How can a small helical protein grip a surface where greasy side chains lie among charged ones? It has to cover the hydrocarbon while leaving each charge with a partner or with access to water. That is the task at this site on a response regulator from Bacilli, and the binder is a 71-residue miniprotein.

Target sequence: MYKIAICDNETSQVNSLESRLSKYFNDADIQCEIDSYDNGERLIKSVLNQSTEYQIIFLDIEMQELNGIEIARILRKVDKDFILIYVTSYEQYTLESFEVSPFRYLIKPVADKKLQEVLKSALVELATRKNYLFYNVGSRHFQIRTDEILMLCSEFGRKIHVELNNKEDISFYGKISLIEEQLPDSSFVKVNSGTIVNMHYIATFSQNVITLINGENVSISRSRRKTVRFLYNQFIERNFGI

Starting binder: SSERERLEALIERSRALIAALERAPDDPQTRRALRFFQRFLPLLEKDLAAGDVRYVRFFTKMFDDVRSELQ

Predicted structure:
């Protein structure tokens, strides 16, 4: 489930954008939750309360007290991963906005075709980043950051066990193959039929065993040894410039 | 500058409030407040380290508003 914020001090603009977003996600059969804010103080307060982590923030620039660029500067100090989309009447802030890493800068009025193109691009970007693992416990929906995951393994009874860095482990019902699809393949590798490892947390790598930074040993299945070695070498080259 | 001094004072107020919340009874209101101020304080500290005083009045108002909601 994607969480989206809209921040604009004009109620008609908020209502219009909320309706258009709801239609897009509904037509795509994608669950989303949209929160609307009429000022940046309320948005910042909500983010600081950890009440919501947003994947996408739509933000107008001309607002009271702090403008949308100043609001984004503050938000980026606590969350660098959200997709920022400016929707505003003002072109003059485009150069200034670079420092807050906006995904798009859209000038009002935004045509439906353009909004759909931007939303599609944003969802592709979020899927490519794969910063979150989404899971359910009963009717409750949860998310965890993938960069906090050391490893995942399947347990009996169709349970997935997730070991986290400096946090309590979690468990939920699921299939390891479906979970693998949510994980960035640039940093996660399946080492046997039931175990996926985050390569960022490998302490030592031998021919057939991985040791994680928490001291845990994980066996690499014989059929996967060449592939895992290849992926780990690519990972090392990308991250350490070898 | 006087804005830098206001920022330093707000940091000290934030540290004191966090310490008080850590000693308070563990209930939902206290947990929400502690979570807020633990994330709020690093914003102030980053600004102080950068010599950035642009947001001091905004942060002071936010501190006072959130603190008043605890009562």
């Amino acid at each position: 489930m994607y969480k989206i914020a809209i921040c604009d001090n004009e109620t008609s603009q908020v209502n219009s954008l909320e309706s258009r977003l709801s239609k897009y996600f509904n037509d795509a059969d994608i669950q989303c939750e949209i929160d609307s804010y009429d000022n940046g103080e309320r948005l910042i307060k909500s983010v600081l309360n950890q009440s919501t982590e947003y994947q996408i923030i739509f933000l107008d620039i001309e607002m009271q007290e702090l403008n949308g660029i100043e609001i984004a500067r503050i938000l980026r100090k606590v969350d660098k991963d959200f997709i920022l989309i400016y929707v505003t009447s003002y072109e003059q802030y485009t150069l200034e906005s670079f420092e807050v890493s906006p995904f798009r800068y859209l000038i009002k009025p935004v045509a439906d075709k353009k909004l759909q193109e931007v939303l599609k691009s944003a969802l592709v970007e979020l899927a490519t980043r794969k910063n979150y693992l989404f899971y359910n416990v009963g009717s409750r929906h949860f998310q965890i950051r993938t960069d906090e995951i050391l490893m995942l393994c399947s347990e009996f009874g169709r349970k997935i066990h997730v070991e986290l860095n400096n946090k309590e482990d979690i468990s939920f019902y699921g299939k390891i193959s479906l979970i693998e699809e949510q994980l960035p393949d640039s940093s996660f590798v399946k080492v046997n039929s039931g175990t996926i490892v985050n390569m960022h947390y490998i302490a030592t790598f031998s021919q057939n065993v991985i040791t994680l930074i928490n001291g845990e040993n994980v066996s690499i299945s014989r059929s996967r040894r060449k592939t895992v070695r290849f992926l780990y070498n690519q990972f090392i080259e990308r991250n350490f410039g070898i | 500058s006087s804005e830098r001094e206001r920022l330093e004072a707000l940091i000290e107020r934030s540290r004191a409030l966090i310490a008080a919340l850590e000693r308070a009874p563990d209930d939902p209101q206290t947990r929400r407040a502690l979570r807020f101020f633990q994330r709020f304080l690093p914003l102030l500290e980053k600004d102080l380290a950068a010599g950035d005083v642009r947001y001091v009045r905004f942060f002071t108002k936010m501190f006072d508003d959130v603190r008043s909601e605890l009562q």

All structures and binding effects here are computed estimates that only experiments could confirm. The binder meets the target with its second helix, its third helix and the loop between them. Mutations are always in the binder, and each mutant is compared with the parent, the best design so far.

Problem. Binder S1, at the N-terminus, has no lasting contact with the target. Does S1P strengthen the predicted hold?

Solution. No, predicted binding stays roughly where it was, and the parent is kept. P1 makes no lasting contact either, although binder F36 now also touches target N49. The chain end probably lies too far from the site to matter.

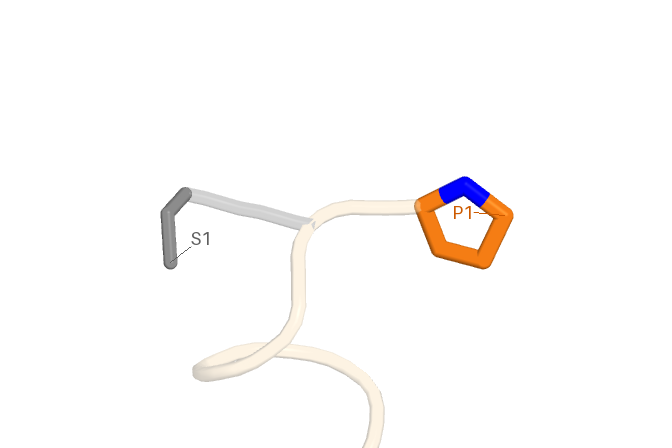
S1P, with no target residue near enough to draw; close-ups show old side chains in gray, new ones in orange and target residues in blue. Only one of the repeated predictions is pictured each time, with dashes for its possible hydrogen bonds; the text follows the consensus of the predictions, so the two can differ.

Problem. Binder F36, in helix 2, rests against target K45 and L48. Is the predicted effect of F36R beneficial, detrimental or neutral?

Solution. Strongly detrimental. The mutant has no reliable placement on the target. Arginine probably fails because it removes a ring from L48 and brings a positive charge toward K45.

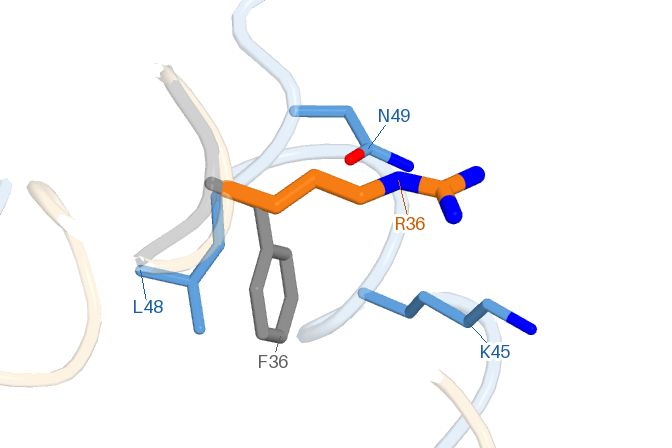
F36R laid onto the parent's pose, with target K45, L48 and N49.

Problem. Binder D47, in helix 2, forms a salt bridge with target K77. Y55, in the loop, lies against target L66, E70 and I74 and hydrogen-bonds to R73. Is the D47N/Y55L mutant predicted to be a stronger binder than the parent, or a weaker one?

Solution. A much weaker one, with no dependable bound structure. Asparagine lacks the charge, and leucine lacks tyrosine's reach and hydroxyl, but the two effects cannot be separated here.

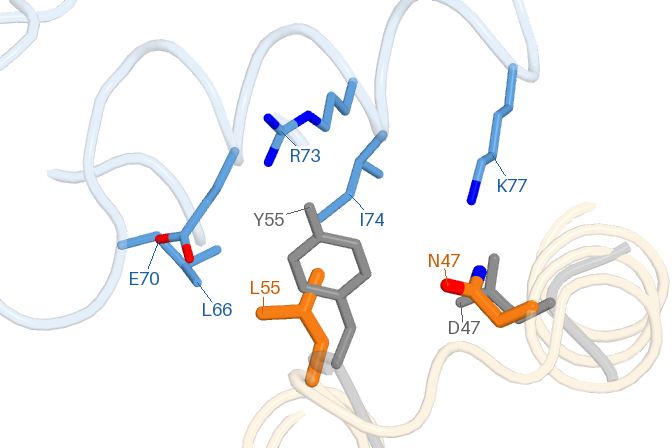
Y55L and D47N, with target L66, E70, R73, I74 and K77.

Problem. Binder F36 covers target K45 and L48. R39, a turn along, hydrogen-bonds to the backbone of target V47 and leans on L48 and Q50. Is F36L/R39F bad news for predicted binding?

Solution. Yes, it suffers badly, and the docking becomes uncertain. Leucine offers less surface than the ring it replaces, and a phenylalanine side chain cannot donate arginine's hydrogen bond. Either loss could be responsible.

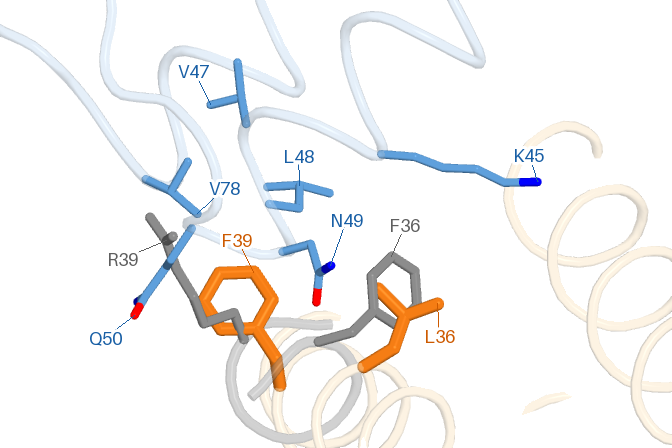
R39F and F36L, with target K45, V47, L48, N49, Q50 and V78.

Problem. Binder M62, in helix 3, sits against target E41 and I44. Does M62K tighten the modelled grip?

Solution. No, predicted binding gets far weaker. The binder adopts a different pose, with K62 touching the target's last residue, I242. Although lysine could in principle pair with E41, covering I44 seems to call for an uncharged side chain.

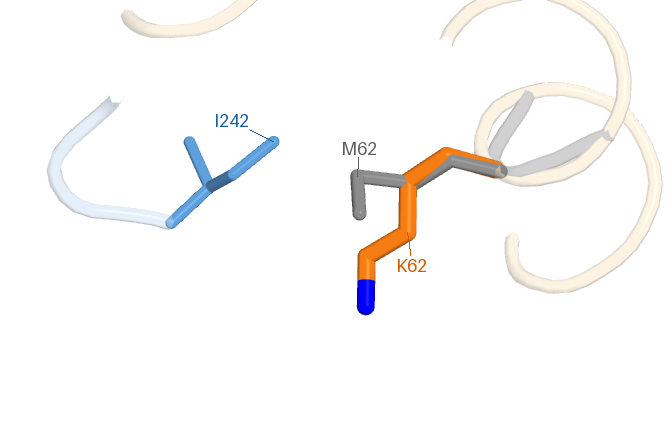
M62K, with the parent laid onto the new pose, beside target I242.

Problem. Binder D47 pairs with target K77. In helix 3, K61 pairs with target E41, and D65 sits near that same negative charge. Which label fits the prediction for D47E/K61N/D65Y: beneficial, detrimental or neutral?

Solution. Detrimental, by a wide margin. No trustworthy complex emerges. D65Y removes a repulsion, but it also adds bulk, while K61N gives up a salt bridge and D47E lengthens an acid. None can be blamed individually.

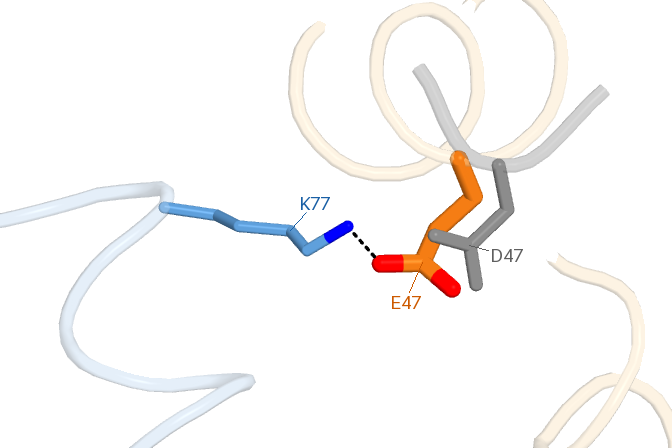
D47E, one of this mutant's three mutations, with target K77.

Problem. Binder R35, in helix 2, hydrogen-bonds to the backbone of target N49. F58, in helix 3, nestles among target E41, I44, L66 and I74. Should R35L/F58M bind more strongly or more weakly than the parent?

Solution. It is predicted to bind far more weakly. L35 only grazes target Q50, and M58 keeps E41 and L66 but misses both isoleucines. Binder F36 gains target N49, but Y55 loses its hydrogen bond to target R73, and M62 and D65 draw away from target E41. A less well filled hydrophobic patch and the missing backbone bond may both contribute.

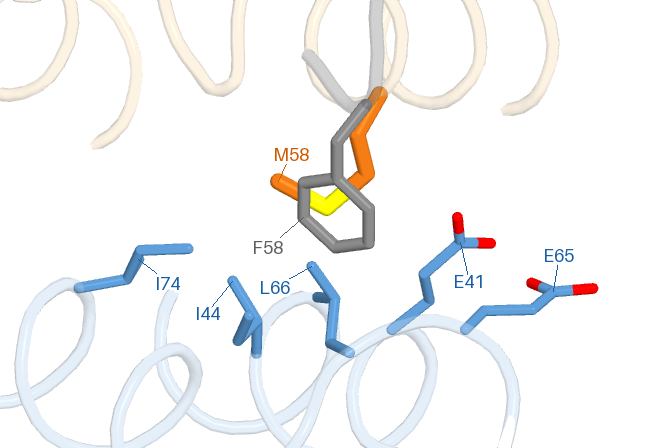
F58M, which accompanies R35L, with target E41, I44, E65, L66 and I74.

Problem. Binder F36 lies on target K45 and L48, and binder D47 pairs with target K77. Does F36W/D47K spell trouble for predicted binding?

Solution. Yes, serious trouble, and the binder's position is left unresolved. K47 would face another lysine, a plausible source of repulsion, though the larger ring at 36 may also play a part.

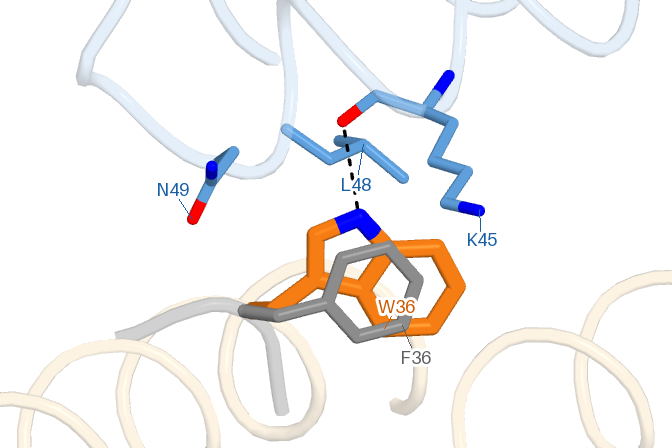
F36W, which accompanies D47K, with target K45, L48 and N49.

Problem. Binder F59, in helix 3, touches target I74. Does F59T strengthen the computed interaction?

Solution. No, predicted binding gets far weaker, with no convincing docked arrangement. Threonine is short and partly polar, so it probably cannot supply the nonpolar surface that the ring offers I74.

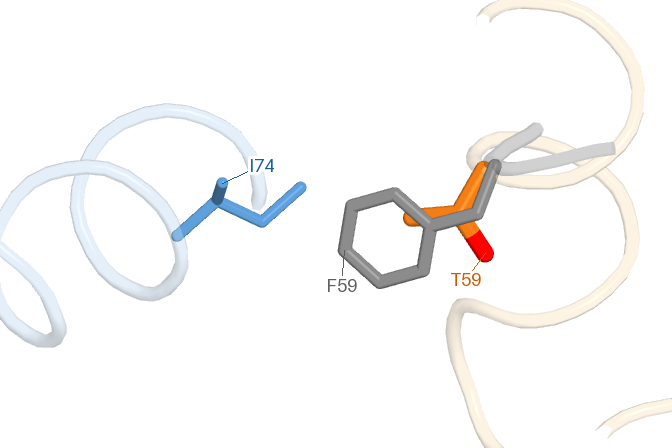
F59T, with target I74.

Problem. Neither binder D27, in the loop before helix 2, nor Q38, within that helix, holds a contact with the target. Would you call the predicted effect of D27S/Q38R beneficial, detrimental or neutral?

Solution. Beneficial, and this mutant becomes the parent. Neither new residue engages the target, and binder E69 even loses its salt bridge to target K45. The contacts do not explain the gain.

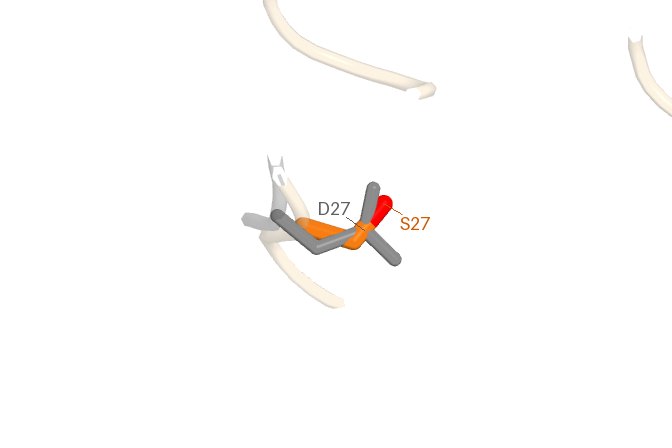
D27S, which accompanies Q38R, with no target residue near enough to draw.

Problem. In the new parent, binder D47 still forms its salt bridge with target K77. Is the D47F mutant expected to be a stronger binder or a weaker one?

Solution. A stronger one, by prediction, so F47 is carried forward. The ring lies against target I74 and K77. Binder L43 now reaches I74 too, and binder R54 and Y55 settle against target R73, while a salt bridge from binder D52 to K77 disappears. Lysine has a long hydrocarbon stem, and covering it together with I74 appears to be worth more than pairing with its charge.

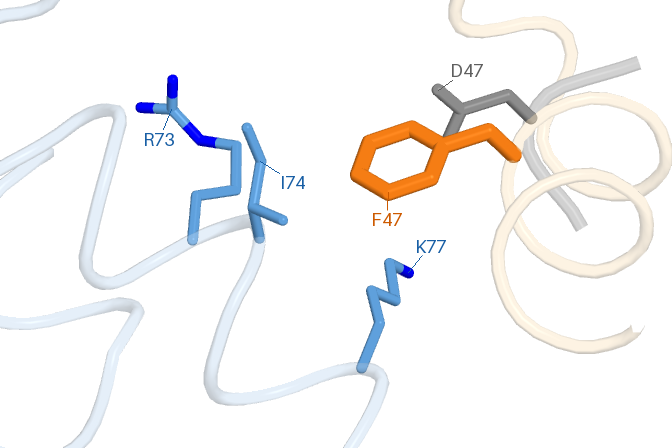
D47F, with target R73, I74 and K77.

Problem. Binder R35 bonds to the backbone of target N49, and F36 covers target K45 and L48. V66, in helix 3, also touches K45. Is R35Y/F36W/V66D bad news for modelled binding?

Solution. Yes, predicted binding suffers, and the parent stays. Y35 rests on target N49 and bonds to the backbone of Q50, while W36 touches L48 and N49 but not K45. D66 forms a salt bridge with K45, as binder E69 loses the one it had regained in the parent. Trading nonpolar cover on K45 for a replacement ion pair may be a poor exchange, though no mutation is isolated.

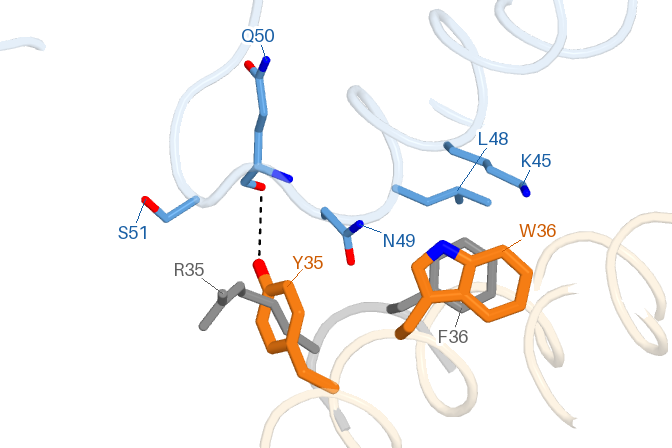
R35Y and F36W, which accompany V66D, with target K45, L48, N49, Q50 and S51.

Problem. Binder Y55 now spans target L66, E70, R73 and I74 and hydrogen-bonds to R73. Does Y55V improve the predicted hold?

Solution. No, binding is computed to be far weaker. V55 merely brushes L66 and I74, and binder R54 no longer rests on R73. New contacts from binder D52 to R73 and from F36 to target N49 do not compensate. Valine seems too short for the gap and cannot replace the hydrogen bond.

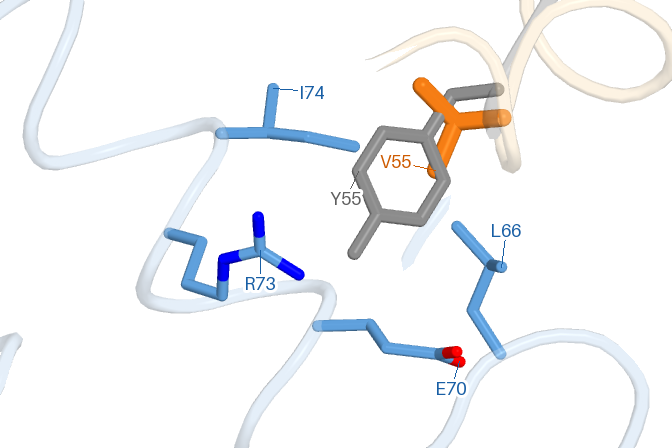
Y55V, with target L66, E70, R73 and I74.

Problem. Binder L43, in helix 2, fits among target L48, I74, K77 and V78, and Y55 covers the patch from target L66 to I74. Choose one label for the predicted effect of L43I/Y55R: beneficial, detrimental or neutral.

Solution. Severely detrimental, leaving no credible binding mode. R55 would trade the ring for a positive charge beside target R73. Isoleucine branches closer to the backbone than leucine and may fit poorly, but its share is unknown.

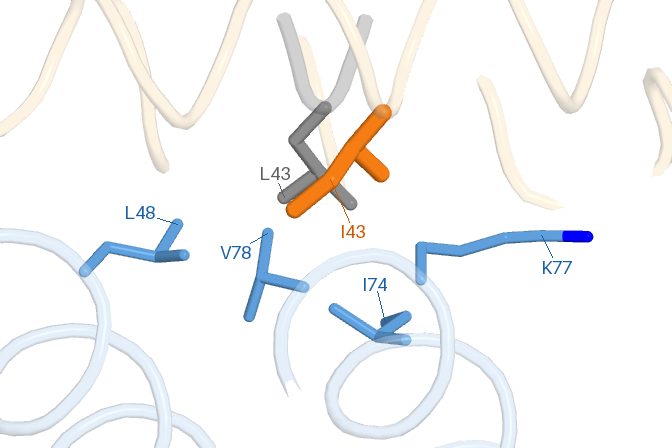
L43I, which accompanies Y55R, with target L48, I74, K77 and V78.

Problem. Binder F59 presents its ring to target I74. Which better describes the F59Y mutant in prediction: a stronger binder than the parent, or a weaker one?

Solution. A far weaker one, and it cannot be placed with confidence. The added hydroxyl may have no room or no partner. Taken with F59T, this suggests a position that needs a closely fitting, wholly nonpolar side chain.

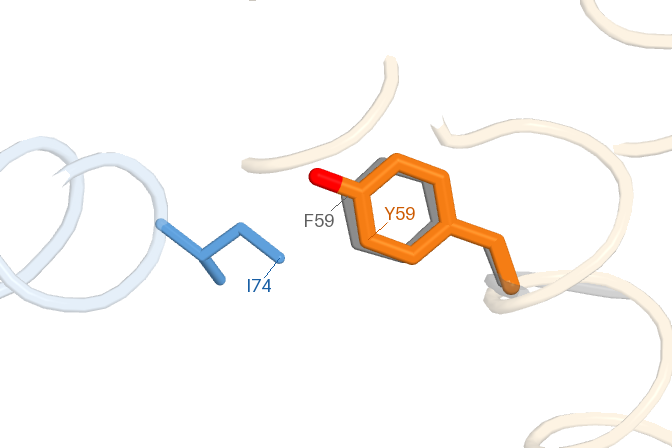
F59Y, with target I74.

Problem. Binder D52, in the loop between helices 2 and 3, makes only a glancing contact with target R73. Is D52N bad news for predicted binding?

Solution. Yes, it drops sharply, and no well-defined complex remains. So faint a contact hardly explains this. The negative charge may offset target R73 and K77 or steady the binder's own loop.

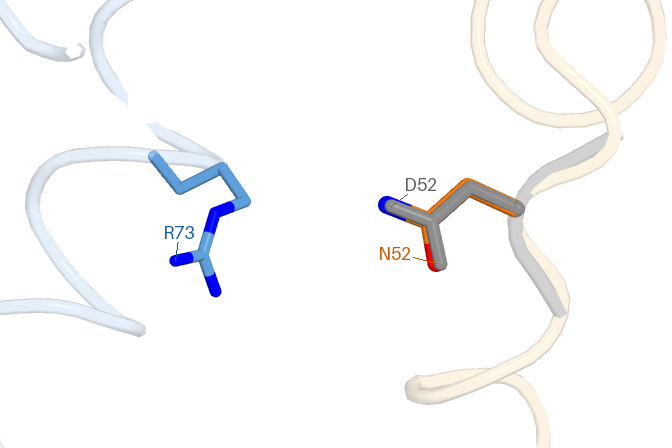
D52N laid onto the parent's pose, with target R73.

Problem. Binder L17, in helix 1, has no persistent contact with the target. Does L17M strengthen predicted binding?

Solution. No, it stays about level, and the parent is retained. M17 is also out of contact, and one nonpolar side chain probably stands in for the other.

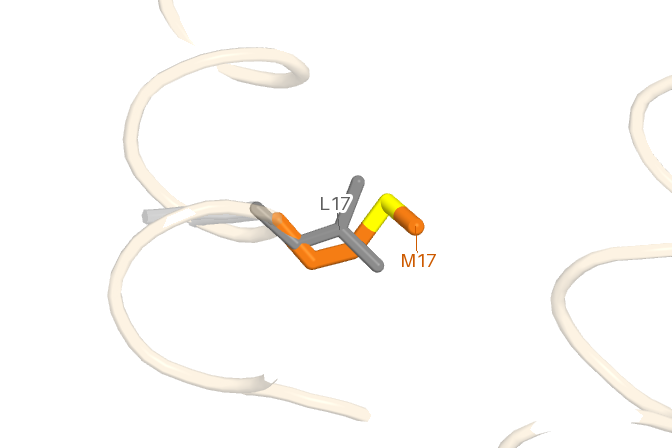
L17M, with no target residue near enough to draw.

Problem. Binder S14, in helix 1, and A33 and P42, in helix 2, all lack stable target contacts. Is S14T/A33G/P42S predicted to be beneficial, detrimental or neutral?

Solution. Beneficial, and all three mutations are kept. None of the new residues engages the target, but binder F36 gains target N49. That contact also appears in mutants that do not improve, so it is an insufficient explanation. Removing a proline could relax helix 2, but no mutant tests this alone.

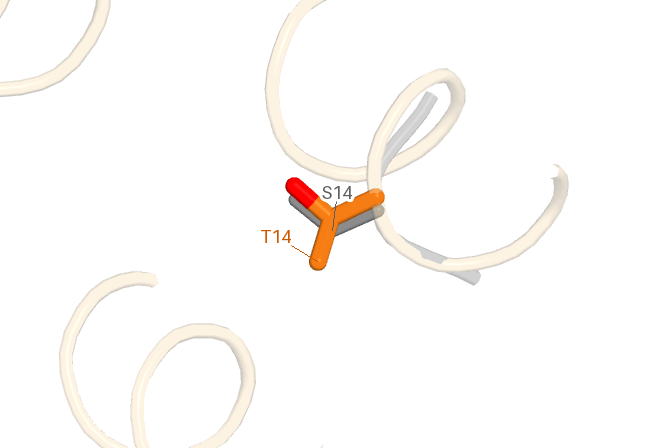
S14T, which accompanies A33G and P42S, with no target residue near enough to draw.

This last mutant is the best overall. It carries S14T, D27S, A33G, Q38R, P42S and D47F, has a confidently modelled interface, and is predicted to bind far better than the starting design.

Final binder: SSERERLEALIERTRALIAALERAPDSPQTRRGLRFFRRFLSLLEKFLAAGDVRYVRFFTKMFDDVRSELQ

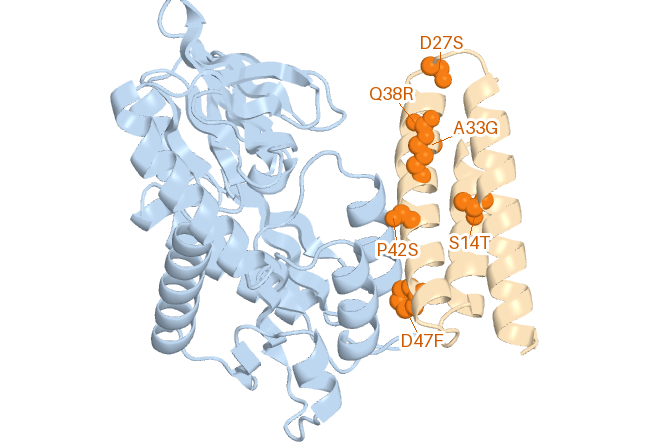
The final complex, with the target pale blue, the binder pale orange and side chains that differ from the start as orange spheres.

What, then, does this target want? The predictions favor broad nonpolar cover over target I44, L48, L66, I74 and V78 and over the stems of K45 and K77. Single mutations give the clearest support for phenylalanine at binder positions 36, 47 and 59, tyrosine at 55, an uncharged side chain such as methionine at 62, and aspartate at 52. Binder L43 and F58 also sit centrally, though they are changed only in combination.

Around that core, the modelled interface uses binder R35, R39 and K46 for hydrogen bonds to the target's backbone, and binder K61 and E69 for salt bridges to target E41 and K45. The predictions argue against putting positive charge at 36 or 62, shrinking 55, adding a hydroxyl at 59 or neutralizing 52. They also suggest that a salt bridge can be worth giving up for a well-placed ring, and that positions outside the interface can help in ways the contacts do not reveal.